Side-chain edits at the interface between a minibinder and a bacterial cation-binding protein

The surface covered by the binder ran across several helices of the target, a bacterial cation-binding protein, and consisted of aliphatic and aromatic side chains bordered by charged ones. The 71-residue minibinder met it mainly with two helices. All structures and binding outcomes were computed, and none was measured.

Target sequence: MCLKPRGCLMIEHRLIERAIEILAVERDRLKAGGTLDPVFIDKMVDFIRTYADRTHHGKEEDILFESLESKDLSQEEKDLMRELIDEHKYGRKLTEQLVRSKEAVLEGDKAQLESLLDAVNKLVEFYPEHIRKEDERFFPDTERHYDKEELDAMLREFYDFDMQMIHEKYRKTVESIEEEKESV

Starting binder sequence: SPSLSQRAMARMYLEMLREWIAYAEDIEASQADELSPEQRAEVKAIKAEAKEEIRRLLKSDFFDDEDLAAQ

This is the structural model for those sequences.
Amino acid sequence: MCLKPRGCLMIEHRLIERAIEILAVERDRLKAGGTLDPVFIDKMVDFIRTYADRTHHGKEEDILFESLESKDLSQEEKDLMRELIDEHKYGRKLTEQLVRSKEAVLEGDKAQLESLLDAVNKLVEFYPEHIRKEDERFFPDTERHYDKEELDAMLREFYDFDMQMIHEKYRKTVESIEEEKESV
Amino acid sequence: SPSLSQRAMARMYLEMLREWIAYAEDIEASQADELSPEQRAEVKAIKAEAKEEIRRLLKSDFFDDEDLAAQ
């Protein structure tokens, strides 16, 4: 299916973008006065923390970015790599704000709905630009540092990484769906 | 009954499970010489588990007859 590390990462970006589109629709529903759906929030948080972060960003940081440390990167490439790592941390912070705000609303602190919507809105604004920088600038620019044999080896590292994480990703997905059934 | 957002999320998870199965099949096809018998068995077990979860998901309240026809 994917033939290069960049292709594998970009396939994952398409699903992340879909999840963010779904989150944006839920944001608009909440802003229009809709009732907070904590199961939806939990499911979205699980997706962001596992699929988008532990697995996807894990491959980027622990395999791709680590490999790039040994290459003769331009200053622009170094600066953009640092920016992307900081953005991964920013996404984690927003996700934590979302979780804490959701819990506070459920415990009766309804003013925290504003903080929840703030986190959701920032995630919706943040991810598309973050993804575009990787797809259109970072991945194509940095791929030139590798020959075919190196890219094939990195692709095998991605497969090994994904296999180690696959049980966790599937288990959390199933648990999130089952929790949604039990909550109304 | 599930909301529109809940149904959309379930459809996204269905797509994710299908992508994982396709990815596992691609690993089997492209990495056959490098997988140990243990790793091959693990990939097969994970695929079977994902297929089972797809069946459970498609039978859930998140997919009505209209949703299933679109699949």
């Amino acid at each position: 299916m994917c033939l290069k590390p960049r292709g594998c990462l970009m396939i994952e970006h398409r699903l992340i973008e879909r999840a963010i589109e779904i989150l944006a629709v839920e944001r608009d529903r909440l802003k229009a006065g809709g009732t907070l759906d904590p199961v939806f929030i939990d499911k979205m948080v699980d997706f962001i923390r596992t699929y988008a972060d532990r697995t996807h960003h894990g491959k980027e940081e622990d395999i791709l970015f680590e490999s790039l440390e040994s290459k003769d990167l331009s200053q622009e490439e170094k600066d953009l790599m640092r920016e992307l790592i900081d953005e991964h941390k920013y996404g984690r912070k927003l996700t934590e704000q979302l979780v804490r705000s959701k819990e506070a609303v459920l415990e009766g602190d309804k003013a925290q709905l504003e903080s929840l919507l703030d986190a959701v809105n920032k995630l919706v604004e943040f991810y598309p630009e973050h993804i575009r920088k990787e797809d259109e600038r970072f991945f194509p620019d940095t791929e030139r540092h590798y020959d075919k044999e190196e890219l094939d080896a990195m692709l095998r590292e991605f497969y090994d990484f994904d296999m180690q994480m696959i049980h966790e990703k599937y288990r959390k997905t199933v648990e999130s769906i089952e929790e949604e059934k039990e909550s109304v | 009954s599930p909301s529109l957002s809940q149904r959309a999320m379930a459809r996204m998870y269905l797509e994710m499970l299908r992508e994982w199965i396709a990815y596992a099949e691609d690993i089997e096809a492209s990495q056959a010489d490098e997988l140990s018998p243990e790793q091959r068995a693990e990939v097969k077990a994970i695929k079977a588990e994902a297929k089972e979860e797809i069946r459970r998901l498609l039978k859930s309240d998140f997919f009505d007859d209209e949703d299933l026809a679109a699949q």

On the binder's first helix, Met9, Met12 and Met16 gathered around target Phe47, while Trp20 and Tyr23 lay beside target Asp162. The second helix followed the target from Met163 to Glu178. This design was the first lead, and a script made each variant by editing the current lead.

(1) For binding to the target, S3T, M16A and V43I were together predicted to be very harmful. The binder could no longer be placed reliably. Its Met16 had reached target Leu15, Phe47, Tyr51 and Thr173, so alanine may have left a cavity, although the other edits could have contributed. The starting design was retained.

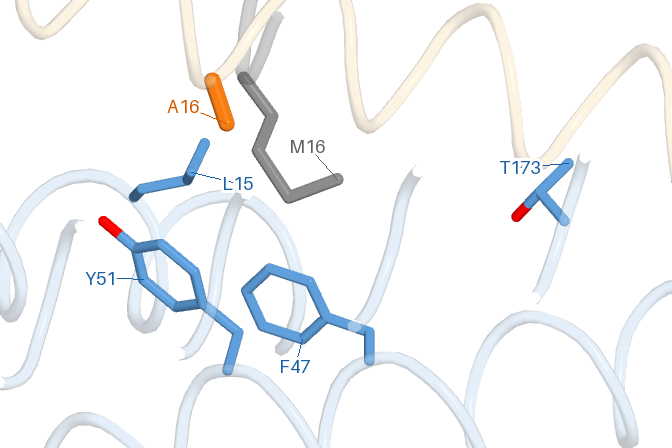
M16A beside target Leu15, Phe47, Tyr51 and Thr173, with the old side chain gray, the new one orange and target residues blue. Each close-up shows one of several predicted models, with close polar atoms joined by dashes; the discussion ignores those that don't recur across predictions.

(2) The next variant combined Q6M, A8I, A10Y and Y23I. Its predicted affinity was greatly lowered, and no dependable complex emerged. Binder Gln6 and Tyr23 had formed hydrogen bonds with target Asp37 and Asp162, respectively. Neither replacement side chain could supply such a bond, which may partly explain the loss. The edits were discarded.

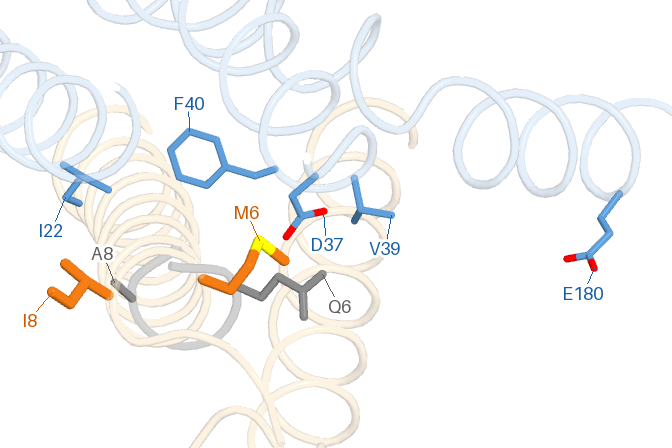
Q6M and A8I near target Ile22, Asp37, Phe40 and Glu180.

(3) The variant carrying M9F, M12L and Y13M was predicted to bind more tightly than the current lead. Binder Phe9 kept the contacts with target Phe40, Lys43 and Met44 and added Phe47. Binder Leu12 preserved its predecessor's partners, while Met13 exchanged target Thr173 and Ile177 for Phe47. Fuller burial of that aromatic ring plausibly helped, though no edit could be credited alone. All three were carried forward.

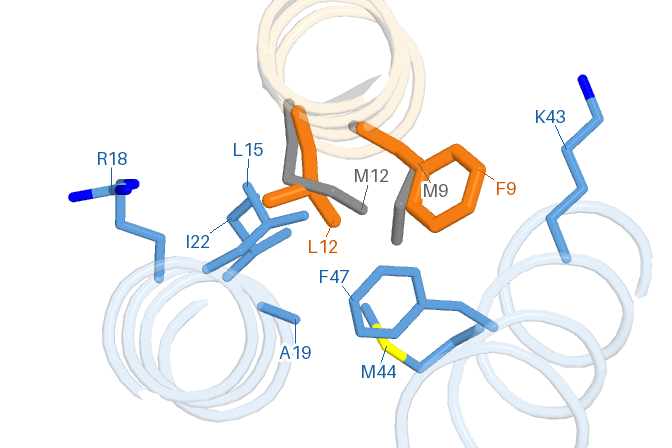
M12L and M9F among target Leu15, Ile22, Lys43, Met44 and Phe47.

(4) In the variant with E15Q, A24S, Q31F and S60T, the modelled association was stronger than in the current lead. Binder Gln15 gave up a salt bridge to target Arg18 but stayed against target Leu15. Binder position 31 moved from target Tyr159 to Leu155 and Arg156, whose aliphatic portions may have suited a phenyl ring. The binder's Ser24 and Thr60 made no persistent contact. This variant became the current lead.

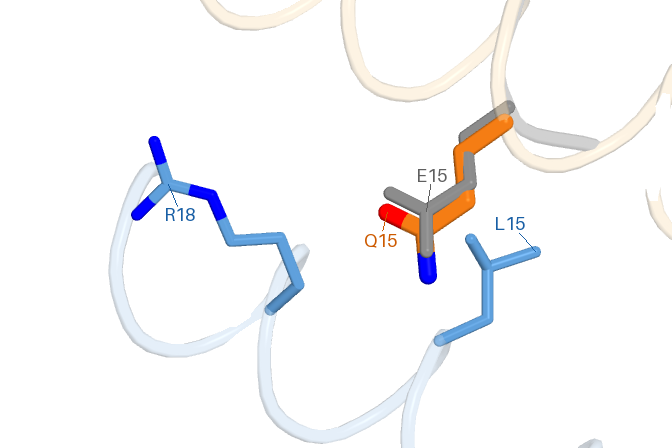
E15Q beside target Leu15 and Arg18.

(5) With L12S, M13H and E42M present, the binder's hold was expected to loosen sharply. No trustworthy binding arrangement was found. Binder Leu12 had nestled among target Leu15, Arg18, Ala19, Ile22 and Phe47, and binder Met13 had also covered Phe47. More polar side chains probably suited this greasy patch poorly, and the lead was unchanged.

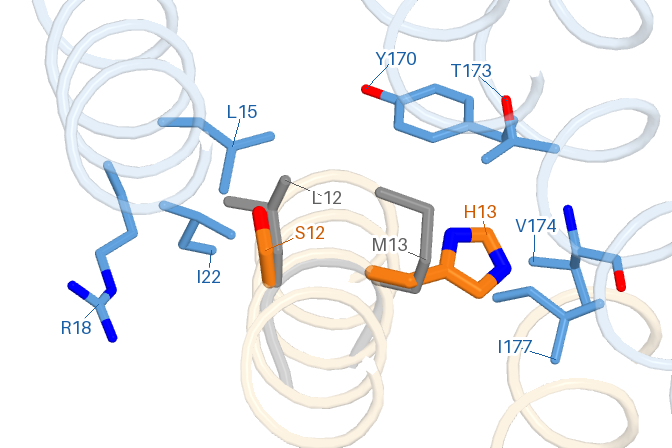
L12S and M13H, laid onto the earlier design's pose, near target Leu15, Ile22, Thr173 and Ile177.

(6) Calculations indicated that E34R, L57M and F62Y strongly disfavored complex formation. Binder Glu34 had formed a salt bridge with target Arg156, and arginine put two positive charges together instead. The binder's Met57 and Tyr62 also failed to keep contact with target Ile177. Repulsion and lost packing were both plausible causes, and the variant was set aside.

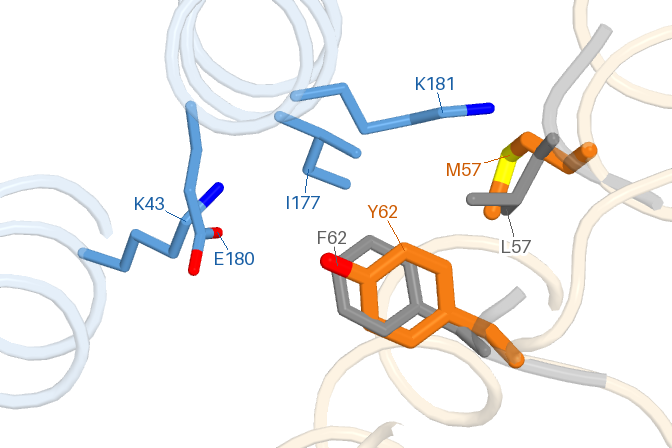
F62Y and L57M near target Lys43, Ile177, Glu180 and Lys181.

(7) For target binding, M16L, W20N and E34R were computed to be highly detrimental. The large ring of binder Trp20 had spanned target Asp162, Met163, Ile166 and Tyr170, whereas asparagine only grazed Lys169. Binder Leu16 lost target Tyr170, and binder Arg34 again faced target Arg156. Any of these changes could have mattered, and none was kept.

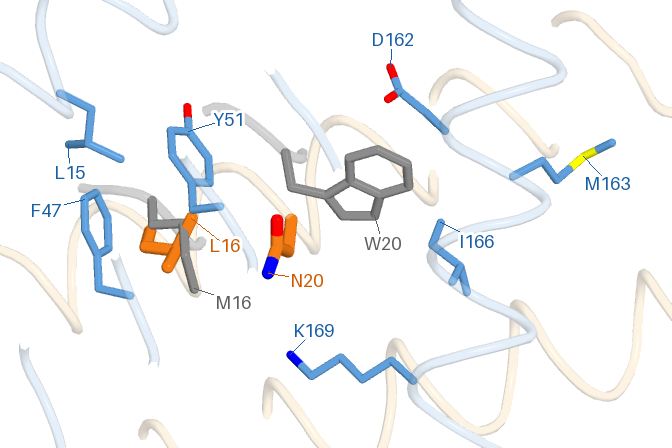
M16L and W20N among target Leu15, Tyr51, Asp162, Ile166 and Lys169.

(8) Another variant combined F9H, Y23F, E53R and R56F. Its predicted affinity fell far below that of the current lead, and its position on the target was uncertain. Histidine probably matched the nonpolar surroundings of binder Phe9, including target Met44, Phe47 and Ile177, less well. Y23F also removed a hydroxyl suited to hydrogen bonding with target Asp162. The lead stood.

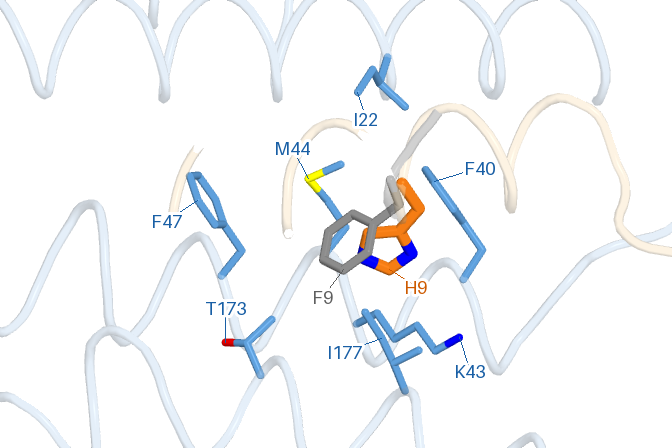
F9H, laid onto the earlier design's pose, among target Lys43, Met44, Phe47 and Ile177.

(9) The variant bearing S5Y, W20V and I46S was predicted to bind much less tightly than the current lead, and yielded no reliable complex. Binder Ser5 had hydrogen-bonded to target Glu26, while binder Trp20 and Ile46 had both covered target Met163 and Ile166. Shrinking the latter pair of binder residues presumably exposed that hydrophobic surface. The edits were dropped.

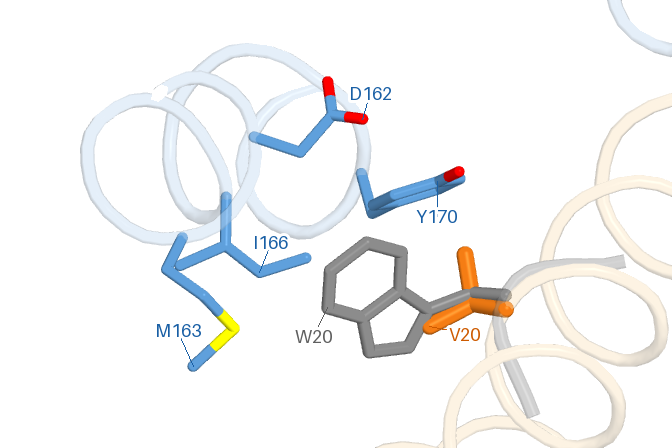
W20V, laid onto the earlier design's pose, beside target Asp162, Met163, Ile166 and Tyr170.

(10) In the variant with Q6K, M16I and F62D, the computed association was far weaker. This was despite new salt bridges from binder Lys6 to target Asp37 and from binder Asp62 to target Lys43. Binder Ile16 traded target Leu15 and Tyr170 for Phe47, and binder Leu12 lost target Leu15 and Phe47. The charge pairs apparently could not offset the disturbed packing, and the lead was retained.

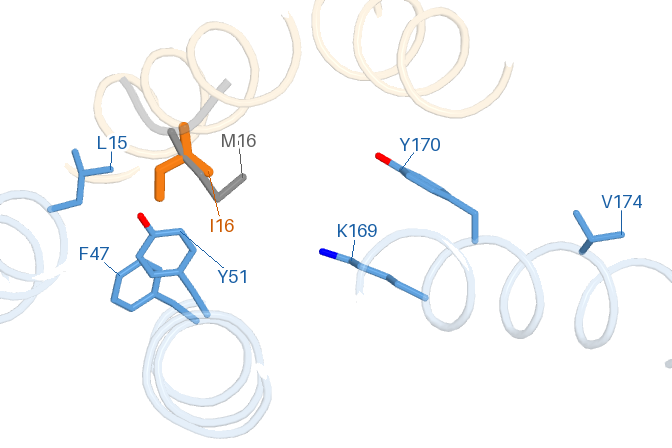
M16I among target Leu15, Phe47, Tyr51 and Tyr170.

(11) With A8L, M16A, E19L and E53D in place, the binder's hold was predicted to loosen. Binder Ala16 retained only target Tyr170, and binder Leu19 could not keep the glutamate's hydrogen bond to target Tyr51. The leucines at binder positions 8 and 19 added target Val25 and Leu15, respectively, perhaps softening the loss, while binder Asp53 stayed on target Val174. The variant was not adopted.

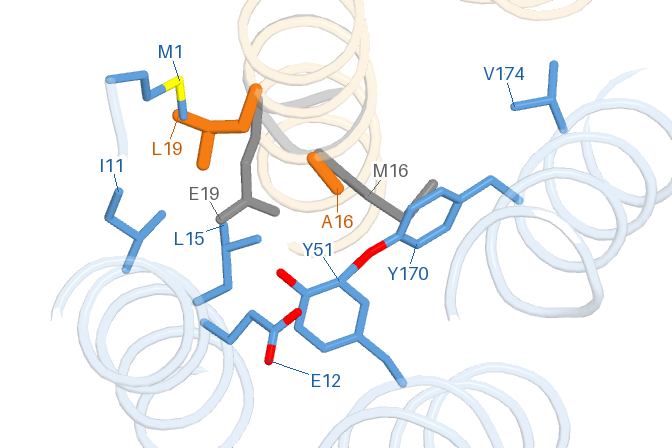
M16A and E19L near target Ile11, Leu15, Tyr51 and Tyr170.

(12) Calculations indicated that S5T, M13F and F31L weighed heavily against complex formation. Binder Thr5 lacked the hydrogen bond to target Glu26, binder Phe13 found no lasting partner, and binder Leu31 lost target Leu155. The whole binder also shifted, drawing its Trp20 away from target Asp162 and Met163, so the cause could not be localized. The lead remained.

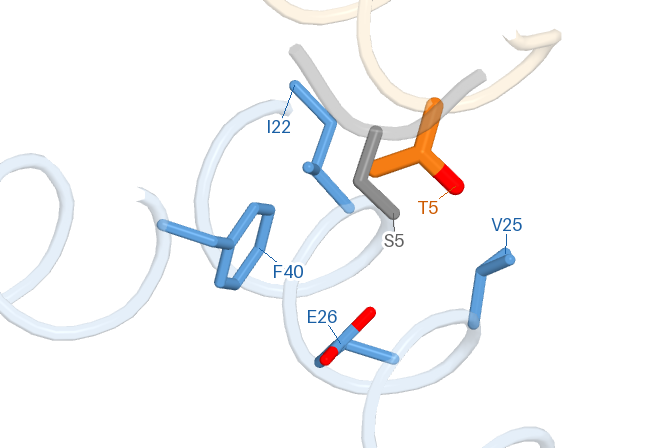
S5T beside target Ile22, Val25, Glu26 and Phe40.

(13) For binding to the target, S5M, R56H and D61A were predicted to be harmful. Binder Met5 gained packing against target Ile22 and Val25 but gave up the hydrogen bond to Glu26, and binder Ala61 lost the salt bridge to target Lys181. These polar links may have been worth more than the added nonpolar contact. The edits were not retained.

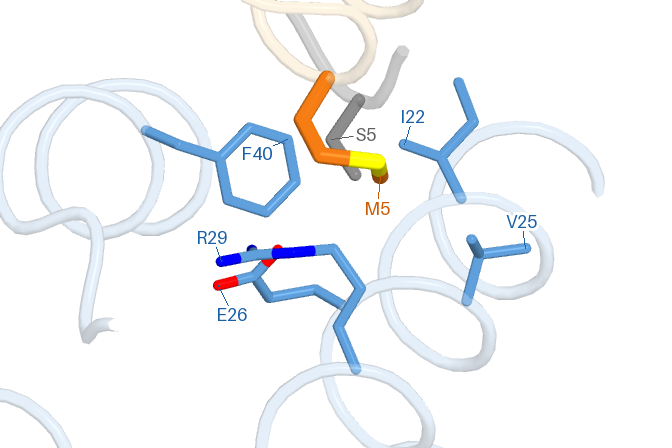
S5M near target Ile22, Val25, Glu26 and Phe40.

(14) M16W, E42V and E53W were examined next. Relative to the current lead, modelled affinity was markedly lowered. Both tryptophans kept their predecessors' partners, while binder positions 20 and 42 lost target Met163. These modest changes did not readily explain so large a loss, although crowding at binder position 16 was possible. The variant was rejected.

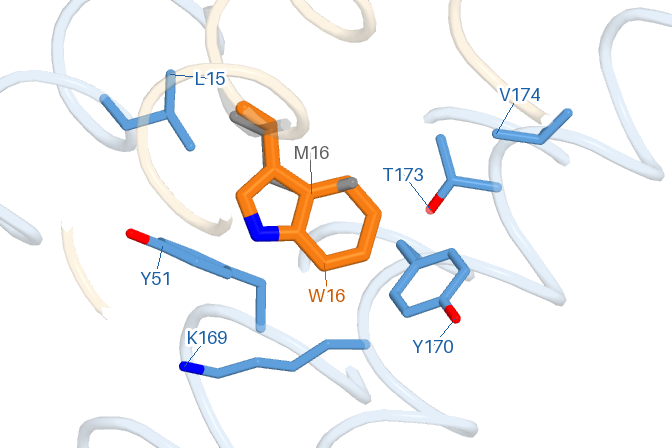
M16W among target Leu15, Tyr51 and Tyr170.

(15) The variant containing L12I, E34P, E49G and F62I was computed to bind far less tightly. The binder shifted, and its Ile12 missed target Ala19 and Phe47, suggesting that shape mattered there as well as hydrophobicity. Salt bridges to target Arg156 and Arg171 disappeared with the two glutamates, and proline and glycine may also have destabilized the helices. Binder Ile62 lost target Ile177. The lead was kept.

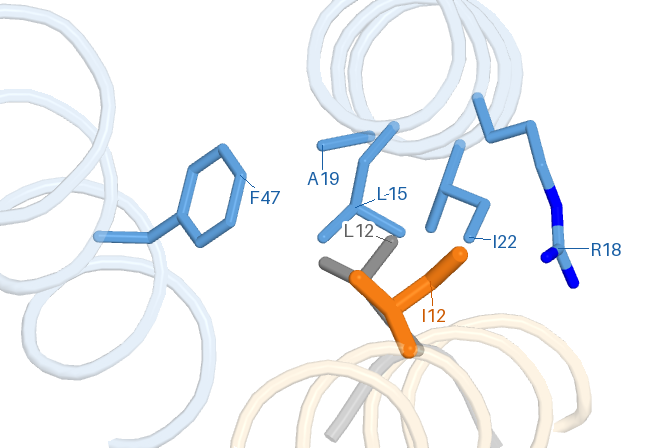
L12I among target Leu15, Arg18, Ala19, Ile22 and Phe47.

(16) In the variant with S5T, M16L, W20N and F31N, the predicted association was much weaker. Binder Thr5 kept the hydrogen bond to target Glu26 this time, but binder Leu16 again lost target Tyr170. The two asparagines merely brushed surfaces that aromatic rings had covered, making lost burial a likely cause. None of these edits was carried forward.

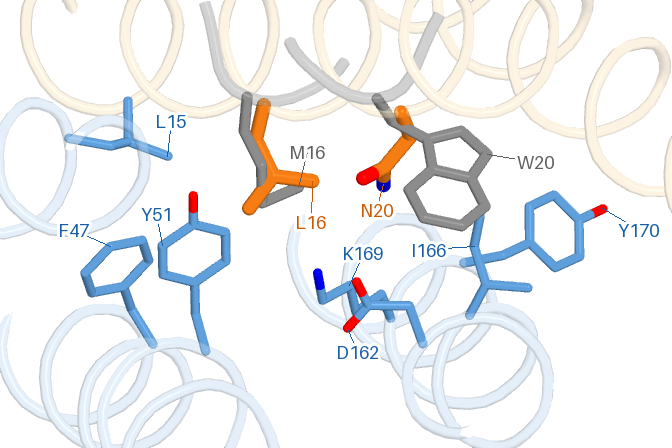
M16L and W20N near target Leu15, Phe47, Tyr51, Ile166 and Tyr170.

(17) With Q39K, V43I and E53D present, the binder's hold was expected to tighten. Binder Lys39 formed a salt bridge with target Asp160 and rested against Met163. Binder Asp53 exchanged contact with target Val174 for a salt bridge to Arg171. Binder Ile43 stayed on target Tyr159, which gained packing from binder Trp20 and a hydrogen bond from binder Ser24. Better charge matching along the second helix plausibly contributed, although no edit was isolated. All three were kept.

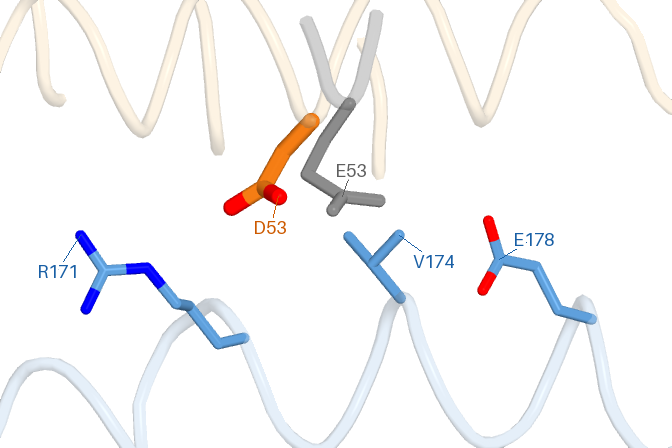
E53D beside target Arg171, Val174 and Glu178.

The best design overall was variant 17, which was predicted to bind far better than the starting design. It carried M9F, M12L, Y13M, E15Q, A24S, Q31F, Q39K, V43I, E53D and S60T.

Final binder sequence: SPSLSQRAFARLMLQMLREWIAYSEDIEASFADELSPEKRAEIKAIKAEAKEDIRRLLKTDFFDDEDLAAQ

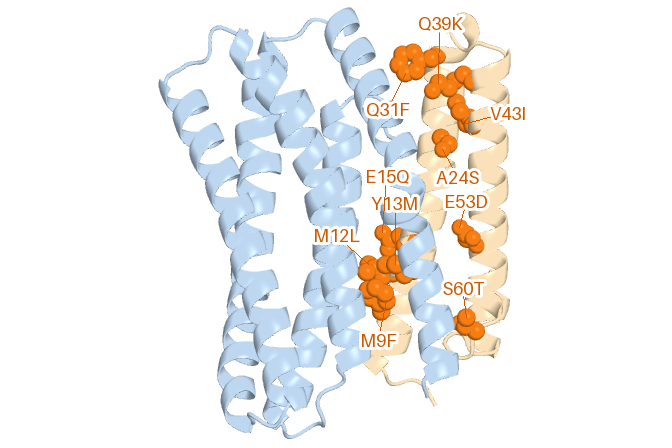
The final complex, with the target pale blue, the binder pale orange and side chains that differ from the start shown as orange spheres.

Because edits always came in groups, the preferences of individual positions remained inferences. The predictions favored a closely fitted hydrophobic face on the binder's first helix, with Phe9, Leu12 and Met13 enclosing target Phe47, and a flexible methionine at position 16 reaching target Leu15, Tyr51 and Tyr170. Further along, they favored aromatic binder residues: Trp20 over target Met163 and Ile166, Tyr23 hydrogen-bonded to target Asp162, and Phe31 against target Leu155.

Around this core, the predictions favored complementary polar partners, namely binder Ser5 for target Glu26, Glu34 for target Arg156, Lys39 for target Asp160, Glu49 and Asp53 for target Arg171, and Asp61 for target Lys181. They disfavored variants that put small or polar side chains in the core, replaced binder Met16 with a shorter, branched or bulkier residue, set a positive charge beside target Arg156, or introduced proline and glycine into the helices.